# Varying an antibody against ribosomal protein uS9

The target is small ribosomal subunit protein uS9 from Bacteroidota: METIINAVGRRKAAVARVYLFKAVSSTPSILINGRNLDQYFPIKELAAKVTDPINTVETGKNYDVKITVNGGGLKGQAEAIRMGISRALVKANADDRKPLKEKKFLTRDAREVERKKFGKRKARRSTQFSKR

The starting antibody Fv, numbered sequentially along each chain, is: VH: QVQLVQSGAEVKKPGASVKVSCKASGYIASTDAINWVRQAPGQGLEWMGDILFGNGGTQYDKKFQGRVTMTRDTSISTAYMELSRLRSDDTAVYYCARIHLFDSFLNSMDVWGQGTTVTVSS VL: DIQMTQSPSFLSASVGDRVTITCRASQGIYEAVAWYQQKPEKAPKRLIYAADTLESGVPSRFSGSGSGTEFTLTISSLQPEDFATYYCQQLFTAPYTFGQGTKLEIK

Predicted complex (target, then binder):
Amino acid sequence: METIINAVGRRKAAVARVYLFKAVSSTPSILINGRNLDQYFPIKELAAKVTDPINTVETGKNYDVKITVNGGGLKGQAEAIRMGISRALVKANADDRKPLKEKKFLTRDAREVERKKFGKRKARRSTQFSKR
Amino acid sequence: QVQLVQSGAEVKKPGASVKVSCKASGYIASTDAINWVRQAPGQGLEWMGDILFGNGGTQYDKKFQGRVTMTRDTSISTAYMELSRLRSDDTAVYYCARIHLFDSFLNSMDVWGQGTTVTVSS
Amino acid sequence: DIQMTQSPSFLSASVGDRVTITCRASQGIYEAVAWYQQKPEKAPKRLIYAADTLESGVPSRFSGSGSGTEFTLTISSLQPEDFATYYCQQLFTAPYTFGQGTKLEIK
């Protein structure tokens, strides 16, 4: 019985669920919501985000990859997928963590959160409940 | 609960085209795929292709490549299958069926339309 | 393309029998198999998906098993309403091919 390795990647509103399967051929396949990579991401810059973590580690060629992705725009989805693939590869082989971490593929972009610390904050209001 | 309701039976002559509609009652997600499956009299089920509802991307079985066009109109939650240059062996019941891809890629065709009979005869 | 070879093509059985229908994939497809029941002049109805997951509302006498290339649908105690044609389908990669079908008849 083969073990299916899976992980989740997130970017903004996009959520990607990534499943790794033992590759059937020497040219591993990538399917996103049932579509080939070039069908789902015809823009090469976005397609490259999907292949980047696979090409970063030697074990990446061992897997066929199936992905379901929901939410956000195409760029956010590509980045969510990149994170999900990276996390799945680390689950499959812990030695892959270091090269993927050095490329910053395992985490969200923290710079957007820190940039908000220096800007003006919108006042927050809570709804109060009153009785008579 | 989603239901798929298809257009009515069609009688066509060889060489004509037919366009079958499949209207969803209820919500159809952007990650849903509408599949088209046909069944000739006394024969088994034959997958023709699908369309991803969110972006309109299609996949066709090579047997139908060049003769089939699948489209959808998201404003009315409707998918369409058009088959051109009809032959007598295109006589079949044509089904639409949904695959809901949310949370798992192991899903399959959970909701089927009632079928549309297309008869091709001289 | 992945071919699904279903056997037997015809099966004659009595009410109360245990019946088994098999489906063989031409390559490994993990658990990406669904089973459908079709009665005359009706649309197919999903019974089993992901090889062994029973659809809600389907009687527990139906079960599925298998992984890789070999898959089975079992009806543990055949009922009169189970006379139908059964299809397997692979959903691993397009085209999402069906088996040829198994017509189940009453003896």

All structures and binding effects here come from computation, not measurement.

## Heavy-chain Leu52 to Asp

Heavy-chain Leu52 grazes target Asn33, Arg35 and Tyr40, so what does Asp do in its place? Computed binding goes down sharply, and no reliable pose emerges. Despite the nearby arginine, this spot may prefer a nonpolar side chain.

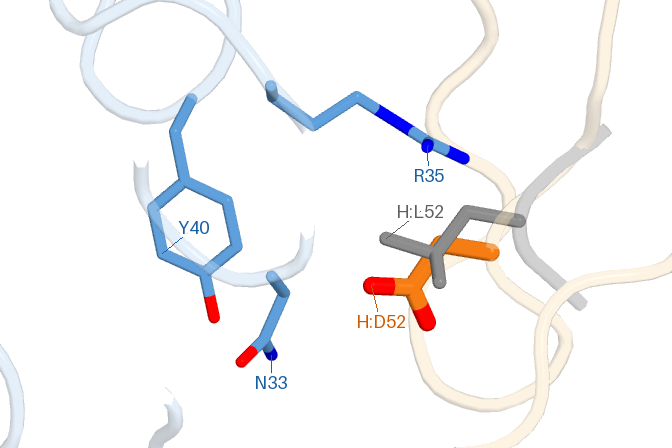
Heavy-chain Leu52 (gray) to Asp (orange), with target Asn33, Arg35 and Tyr40 in blue. Dashes in these pictures mark polar contacts in a single prediction; some don't hold up in repeat predictions, and the text doesn't count them.

## Light-chain Tyr30 to Lys

Light-chain Tyr30 rests on target Phe21 and hydrogen-bonds to the target's Lys22 backbone. How does Lys compare? It ranks far lower, with no dependable pose. A flexible, charged chain probably cannot replace the ring against Phe21.

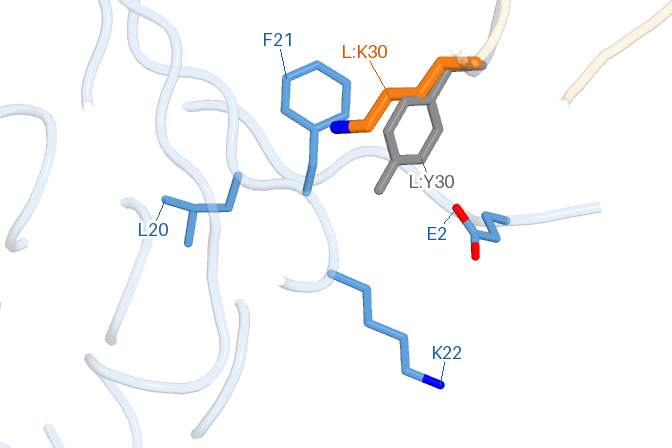
Light-chain Tyr30 to Lys, overlaid on the baseline pose near target Phe21 and Lys22.

## Heavy-chain Leu101 to Thr, light-chain Phe92 to Asp

Heavy-chain Leu101 contacts target Asn33, while light-chain Phe92 meets target Lys66 through packing and a backbone hydrogen bond. What if they become Thr and Asp? The pair is predicted to be strongly deleterious, and its placement is uncertain. Lost nonpolar surface at either site could be responsible.

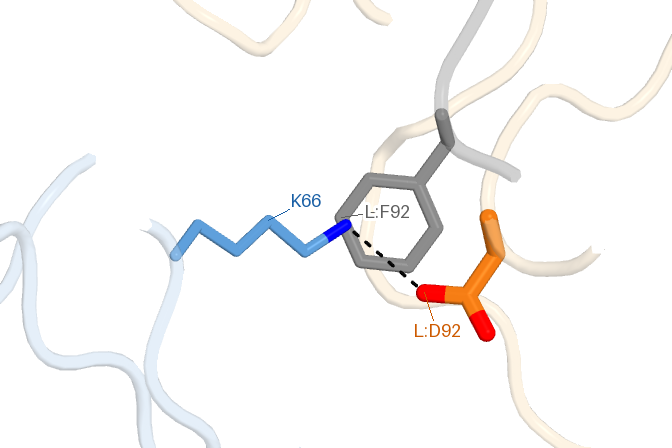
Light-chain Phe92 to Asp beside target Lys66.

## Heavy-chain Leu52 to Thr and Phe105 to Lys

Heavy-chain Leu52 brushes target Arg35, and heavy-chain Phe105 lies against target Tyr19, Phe21 and Lys66. How do Thr52 and Lys105 fare? The variant is far inferior by the score and lacks a reliable pose. A positive charge near Lys66 may be costly, though Thr could also contribute.

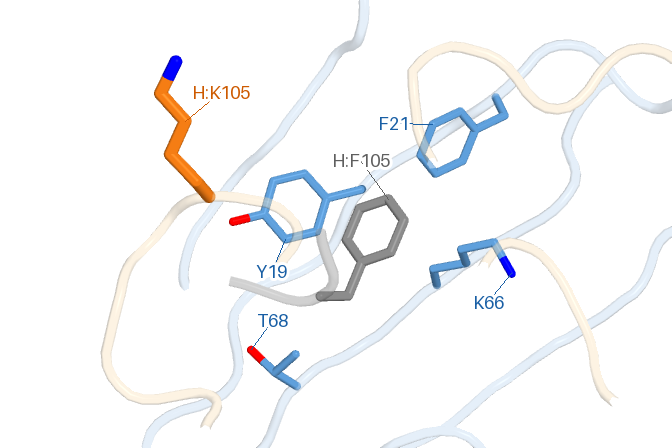
Heavy-chain Phe105 to Lys, overlaid on the baseline pose near target Tyr19, Phe21 and Lys66.

## Heavy-chain Asp50 to Ser

Heavy-chain Asp50 forms a salt bridge with target Arg35. What happens with Ser? The change is predicted to weaken binding greatly, leaving no trustworthy pose. Short, neutral Ser cannot pair with the arginine's charge, which suggests the bridge is an anchor.

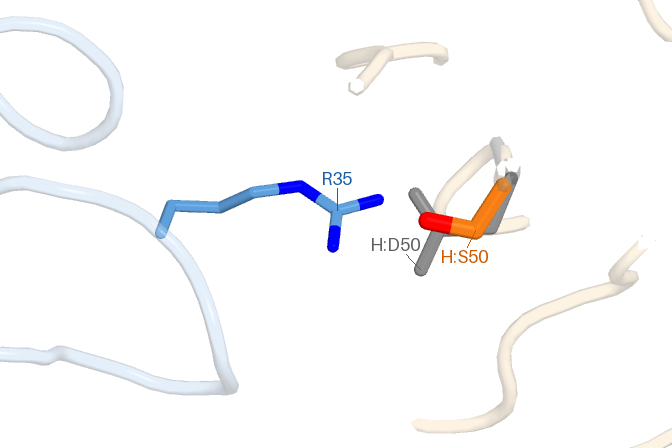
Heavy-chain Asp50 to Ser, overlaid on the baseline pose beside target Arg35.

## Heavy-chain Leu101 to Tyr

What if heavy-chain Leu101, which leans on target Asn33, becomes Tyr? This variant ranks higher and becomes the baseline. Tyr keeps that contact, hydrogen-bonds to the Asn33 backbone and reaches target Thr68. A ring tipped with a hydroxyl likely suits this polar patch. Elsewhere, heavy-chain Thr31 and Leu52 gain contacts, while light-chain Tyr30 loses its hydrogen bond.

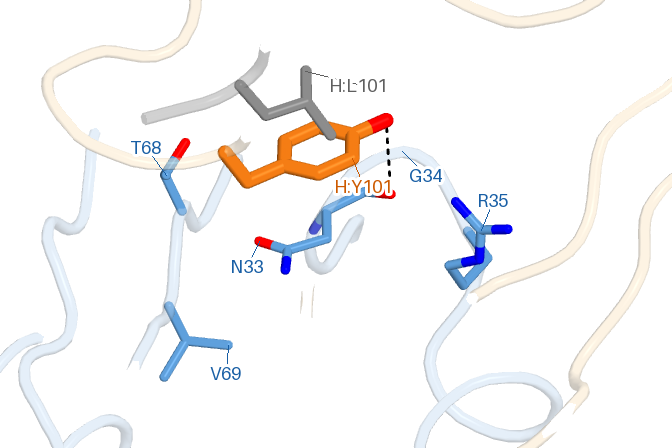
Heavy-chain Leu101 to Tyr near target Asn33, Gly34 and Thr68.

## Heavy-chain Gly57 to Ile

Heavy-chain Gly57 makes a backbone hydrogen bond to target Arg35. What does Ile do here? Computed binding goes down. Ile keeps the bond and packs against target Arg35, Gln39 and Tyr40, but heavy-chain Thr31 and Asn55 lose hydrogen bonds. The added bulk may displace the surrounding loops.

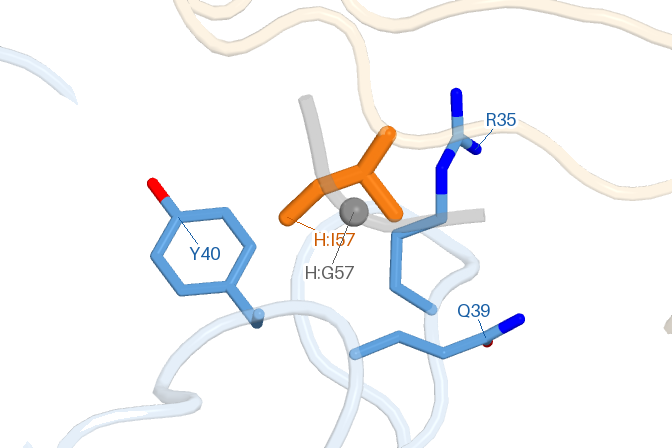
Heavy-chain Gly57 to Ile beside target Arg35, Gln39 and Tyr40.

## Heavy-chain Thr31 to Leu and Phe105 to Trp

Heavy-chain Thr31 contacts target Asn33, Val69 and Asn70, while heavy-chain Phe105 covers target Ile4, Tyr19, Phe21 and Lys66. How do Leu31 and Trp105 compare? Together they rank much lower. Trp reaches nothing new, Leu retains only Asn70, and heavy-chain Asn55, Tyr101 and Phe102 lose contacts. Either larger residue might disturb the fit.

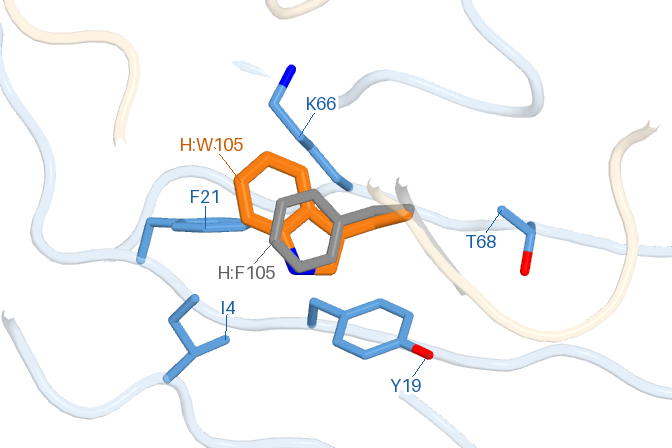
Heavy-chain Phe105 to Trp among target Ile4, Tyr19, Phe21 and Lys66.

## Heavy-chain Ala33 to Trp and Phe102 to His

Heavy-chain Ala33 just reaches target Arg35, and heavy-chain Phe102 makes backbone hydrogen bonds to target Arg17 and Asn70. What follows from Trp33 and His102? They are predicted to weaken binding severely, and the pose is unresolved. Trp may crowd the Arg35 site, but its effect is not isolated.

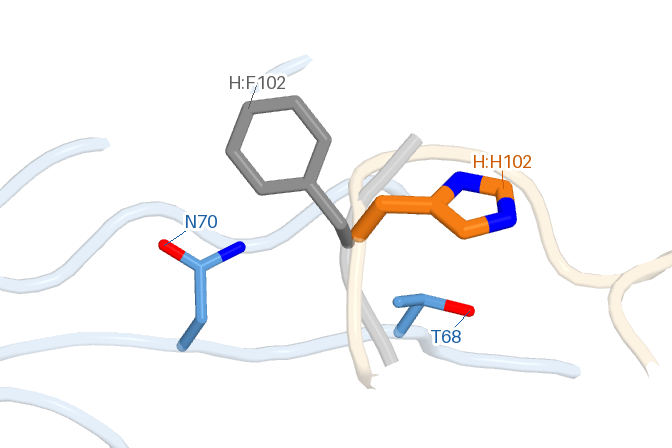
Heavy-chain Phe102 to His, overlaid on the baseline pose near target Thr68 and Asn70.

## Heavy-chain Phe105 to Pro and Leu106 to Phe

Heavy-chain Phe105 sits on target Ile4, Tyr19, Phe21 and Lys66, whereas its neighbor Leu106 has no lasting target contact. What if they become Pro and Phe? The pair is predicted to be beneficial and joins the baseline. Pro packs against Tyr19 and Phe21 and makes a backbone hydrogen bond to Lys66, while Phe106 covers Ile4 and Phe21. Light-chain Tyr30 gains a bond to target Asp64, although heavy-chain Thr31 and Asn55 lose their hydrogen bonds. Pro may shape the loop while Phe supplies the aromatic packing, but neither can be credited alone.

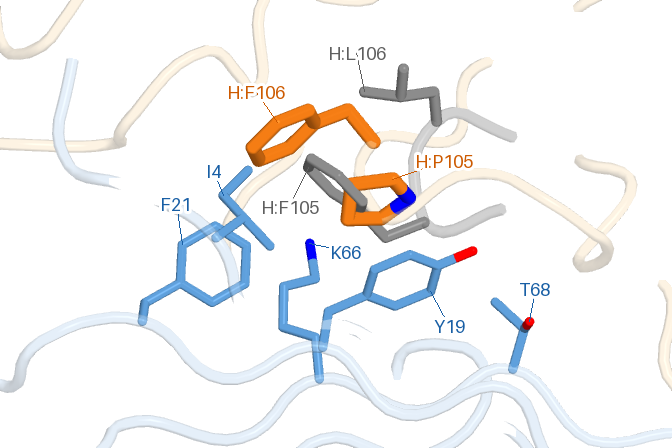
Heavy-chain Phe105 to Pro and Leu106 to Phe near target Ile4, Tyr19, Phe21 and Lys66.

## Heavy-chain Leu52 to Glu and Gly57 to Gln

Heavy-chain Leu52 now packs against target Arg35 and Tyr40, and heavy-chain Gly57 still bonds to Arg35. How do Glu52 and Gln57 fare? The variant is inferior by the score, although Glu forms a salt bridge with Arg35 and Gln bonds to the Tyr40 backbone. These gains may not repay the loss of Leu's packing and of heavy-chain Asp103's bond to target Tyr19.

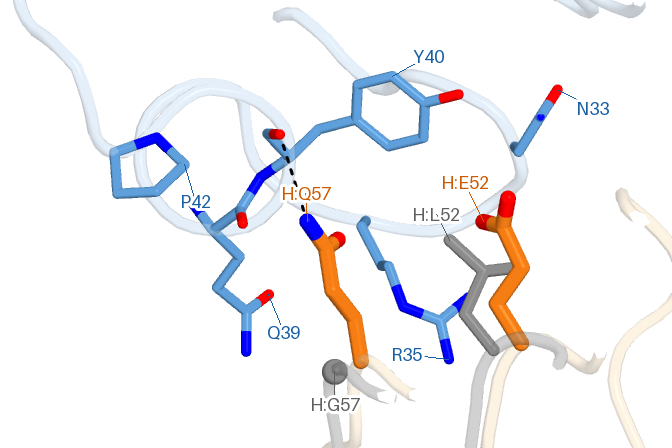
Heavy-chain Leu52 to Glu and Gly57 to Gln near target Arg35 and Tyr40.

## Heavy-chain Phe102 to Gly

Heavy-chain Phe102 now makes a backbone hydrogen bond to target Thr68. What happens with Gly? The change is predicted to be neutral, and the baseline keeps Phe. The bond survives, suggesting that the backbone matters more here than the ring.

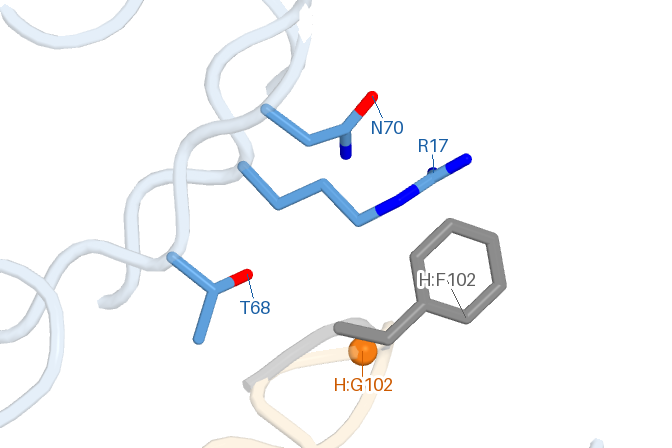
Heavy-chain Phe102 to Gly beside target Arg17, Thr68 and Asn70.

## Heavy-chain Phe102 to Trp and Ser104 to Asp

With heavy-chain Phe102 bonded to target Thr68 and heavy-chain Ser104 skimming target Tyr19 and Thr68, what do Trp102 and Asp104 bring? Computed binding goes down. Trp spreads over target Val15, Arg17 and Thr68 through Asn70, while Asp makes only glancing contact. Heavy-chain Tyr101, Asp103 and Pro105 lose interactions, which may outweigh the gains.

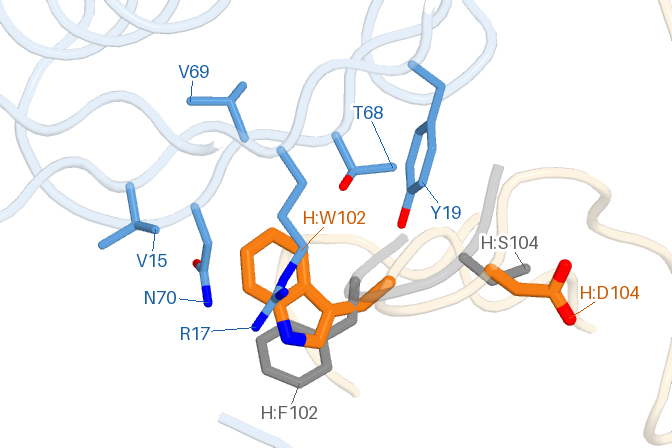
Heavy-chain Phe102 to Trp and Ser104 to Asp near target Val15, Arg17, Tyr19 and Thr68.

## Heavy-chain Thr58 to Gln

Heavy-chain Thr58 lightly touches target Gln39, so how does Gln compare? It ranks about level and is not carried forward. Gln only grazes target Arg35, so this side chain probably contributes little.

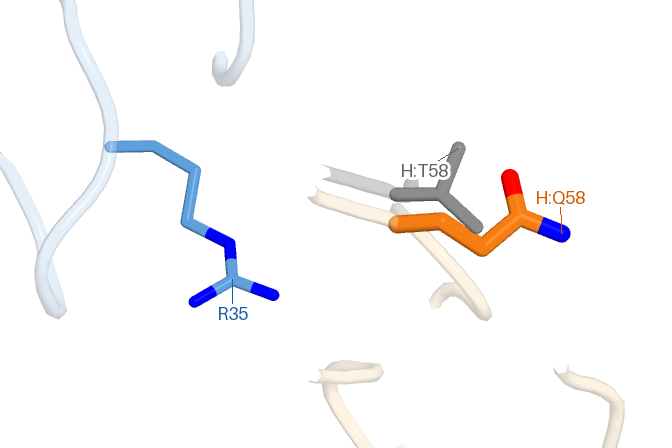
Heavy-chain Thr58 to Gln beside target Arg35.

## Light-chain Phe92 to Trp

Light-chain Phe92 now only brushes target Leu31 and Lys66. What does Trp do there? It is predicted to strengthen binding and enters the baseline. Trp packs against target Phe21, Leu31, Asp64 and Lys66, and heavy-chain Asn107 gains a hydrogen bond to Lys66. The larger ring likely fills spare room, offsetting packing lost by heavy-chain Tyr101 and Pro105.

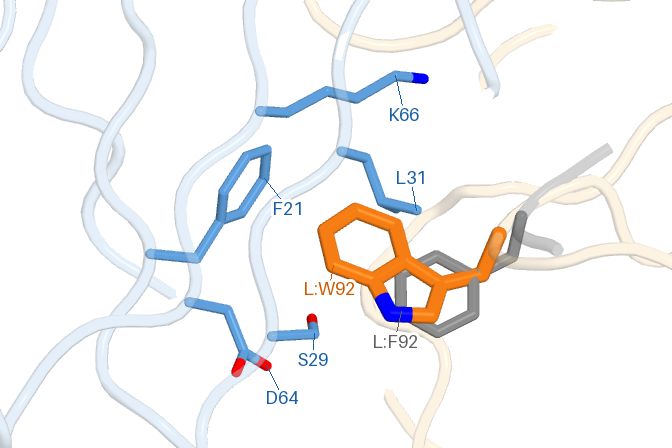
Light-chain Phe92 to Trp among target Phe21, Leu31, Asp64 and Lys66.

## Heavy-chain Pro105 to Met

Heavy-chain Pro105 rests on target Ile4 and Tyr19, with a backbone hydrogen bond to target Lys66. What if it becomes Met? The variant ranks lower. Met keeps these contacts and adds target Phe21, but heavy-chain Asp103 and Ser104 lose backbone bonds to Tyr19, and heavy-chain Phe106 leaves Ile4. Pro's rigidity probably helps position its neighbors.

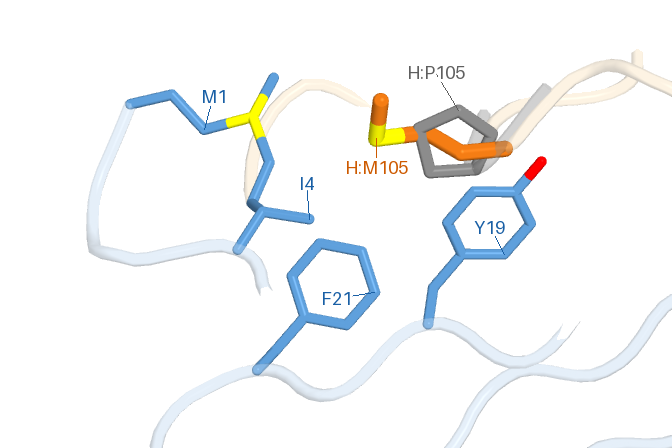
Heavy-chain Pro105 to Met near target Ile4, Tyr19 and Phe21.

## What this target wants from a binder

The best design carries heavy-chain Leu101 to Tyr, Phe105 to Pro and Leu106 to Phe, plus light-chain Phe92 to Trp. It ranks far higher than the start, with a confidently predicted interface.

Its sequence is: VH: QVQLVQSGAEVKKPGASVKVSCKASGYIASTDAINWVRQAPGQGLEWMGDILFGNGGTQYDKKFQGRVTMTRDTSISTAYMELSRLRSDDTAVYYCARIHYFDSPFNSMDVWGQGTTVTVSS VL: DIQMTQSPSFLSASVGDRVTITCRASQGIYEAVAWYQQKPEKAPKRLIYAADTLESGVPSRFSGSGSGTEFTLTISSLQPEDFATYYCQQLWTAPYTFGQGTKLEIK

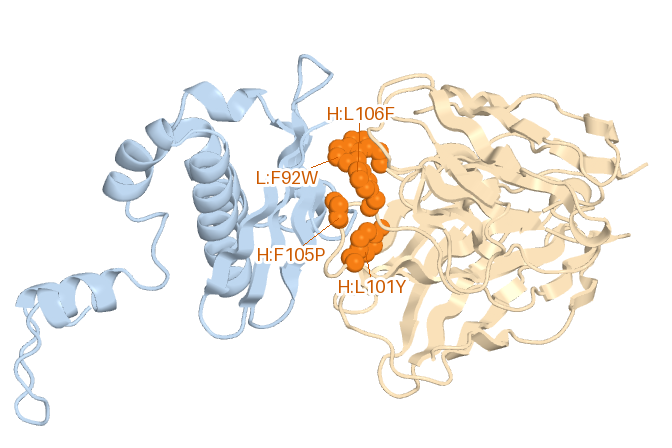
The final complex, with the target pale blue, the antibody pale orange and side chains that differ from the start as orange spheres.

Around target Asn33 to Arg35, the predictions favor a salt bridge from heavy-chain Asp50, nonpolar packing from heavy-chain Leu52, a compact heavy-chain Gly57 and the ring of heavy-chain Tyr101. Around target Phe21, they favor aromatic side chains: heavy-chain Phe106 and light-chain Tyr30 and Trp92. Heavy-chain residues 102 to 105 supply backbone hydrogen bonds to target Tyr19, Lys66 and Thr68, apparently helped by a rigid Pro at 105.

The predictions argue against removing the acid at heavy-chain 50, putting charges in place of the packing residues, or adding bulk at heavy-chain 57. Extra contacts tend not to pay when they cost neighboring residues their backbone hydrogen bonds to target Tyr19.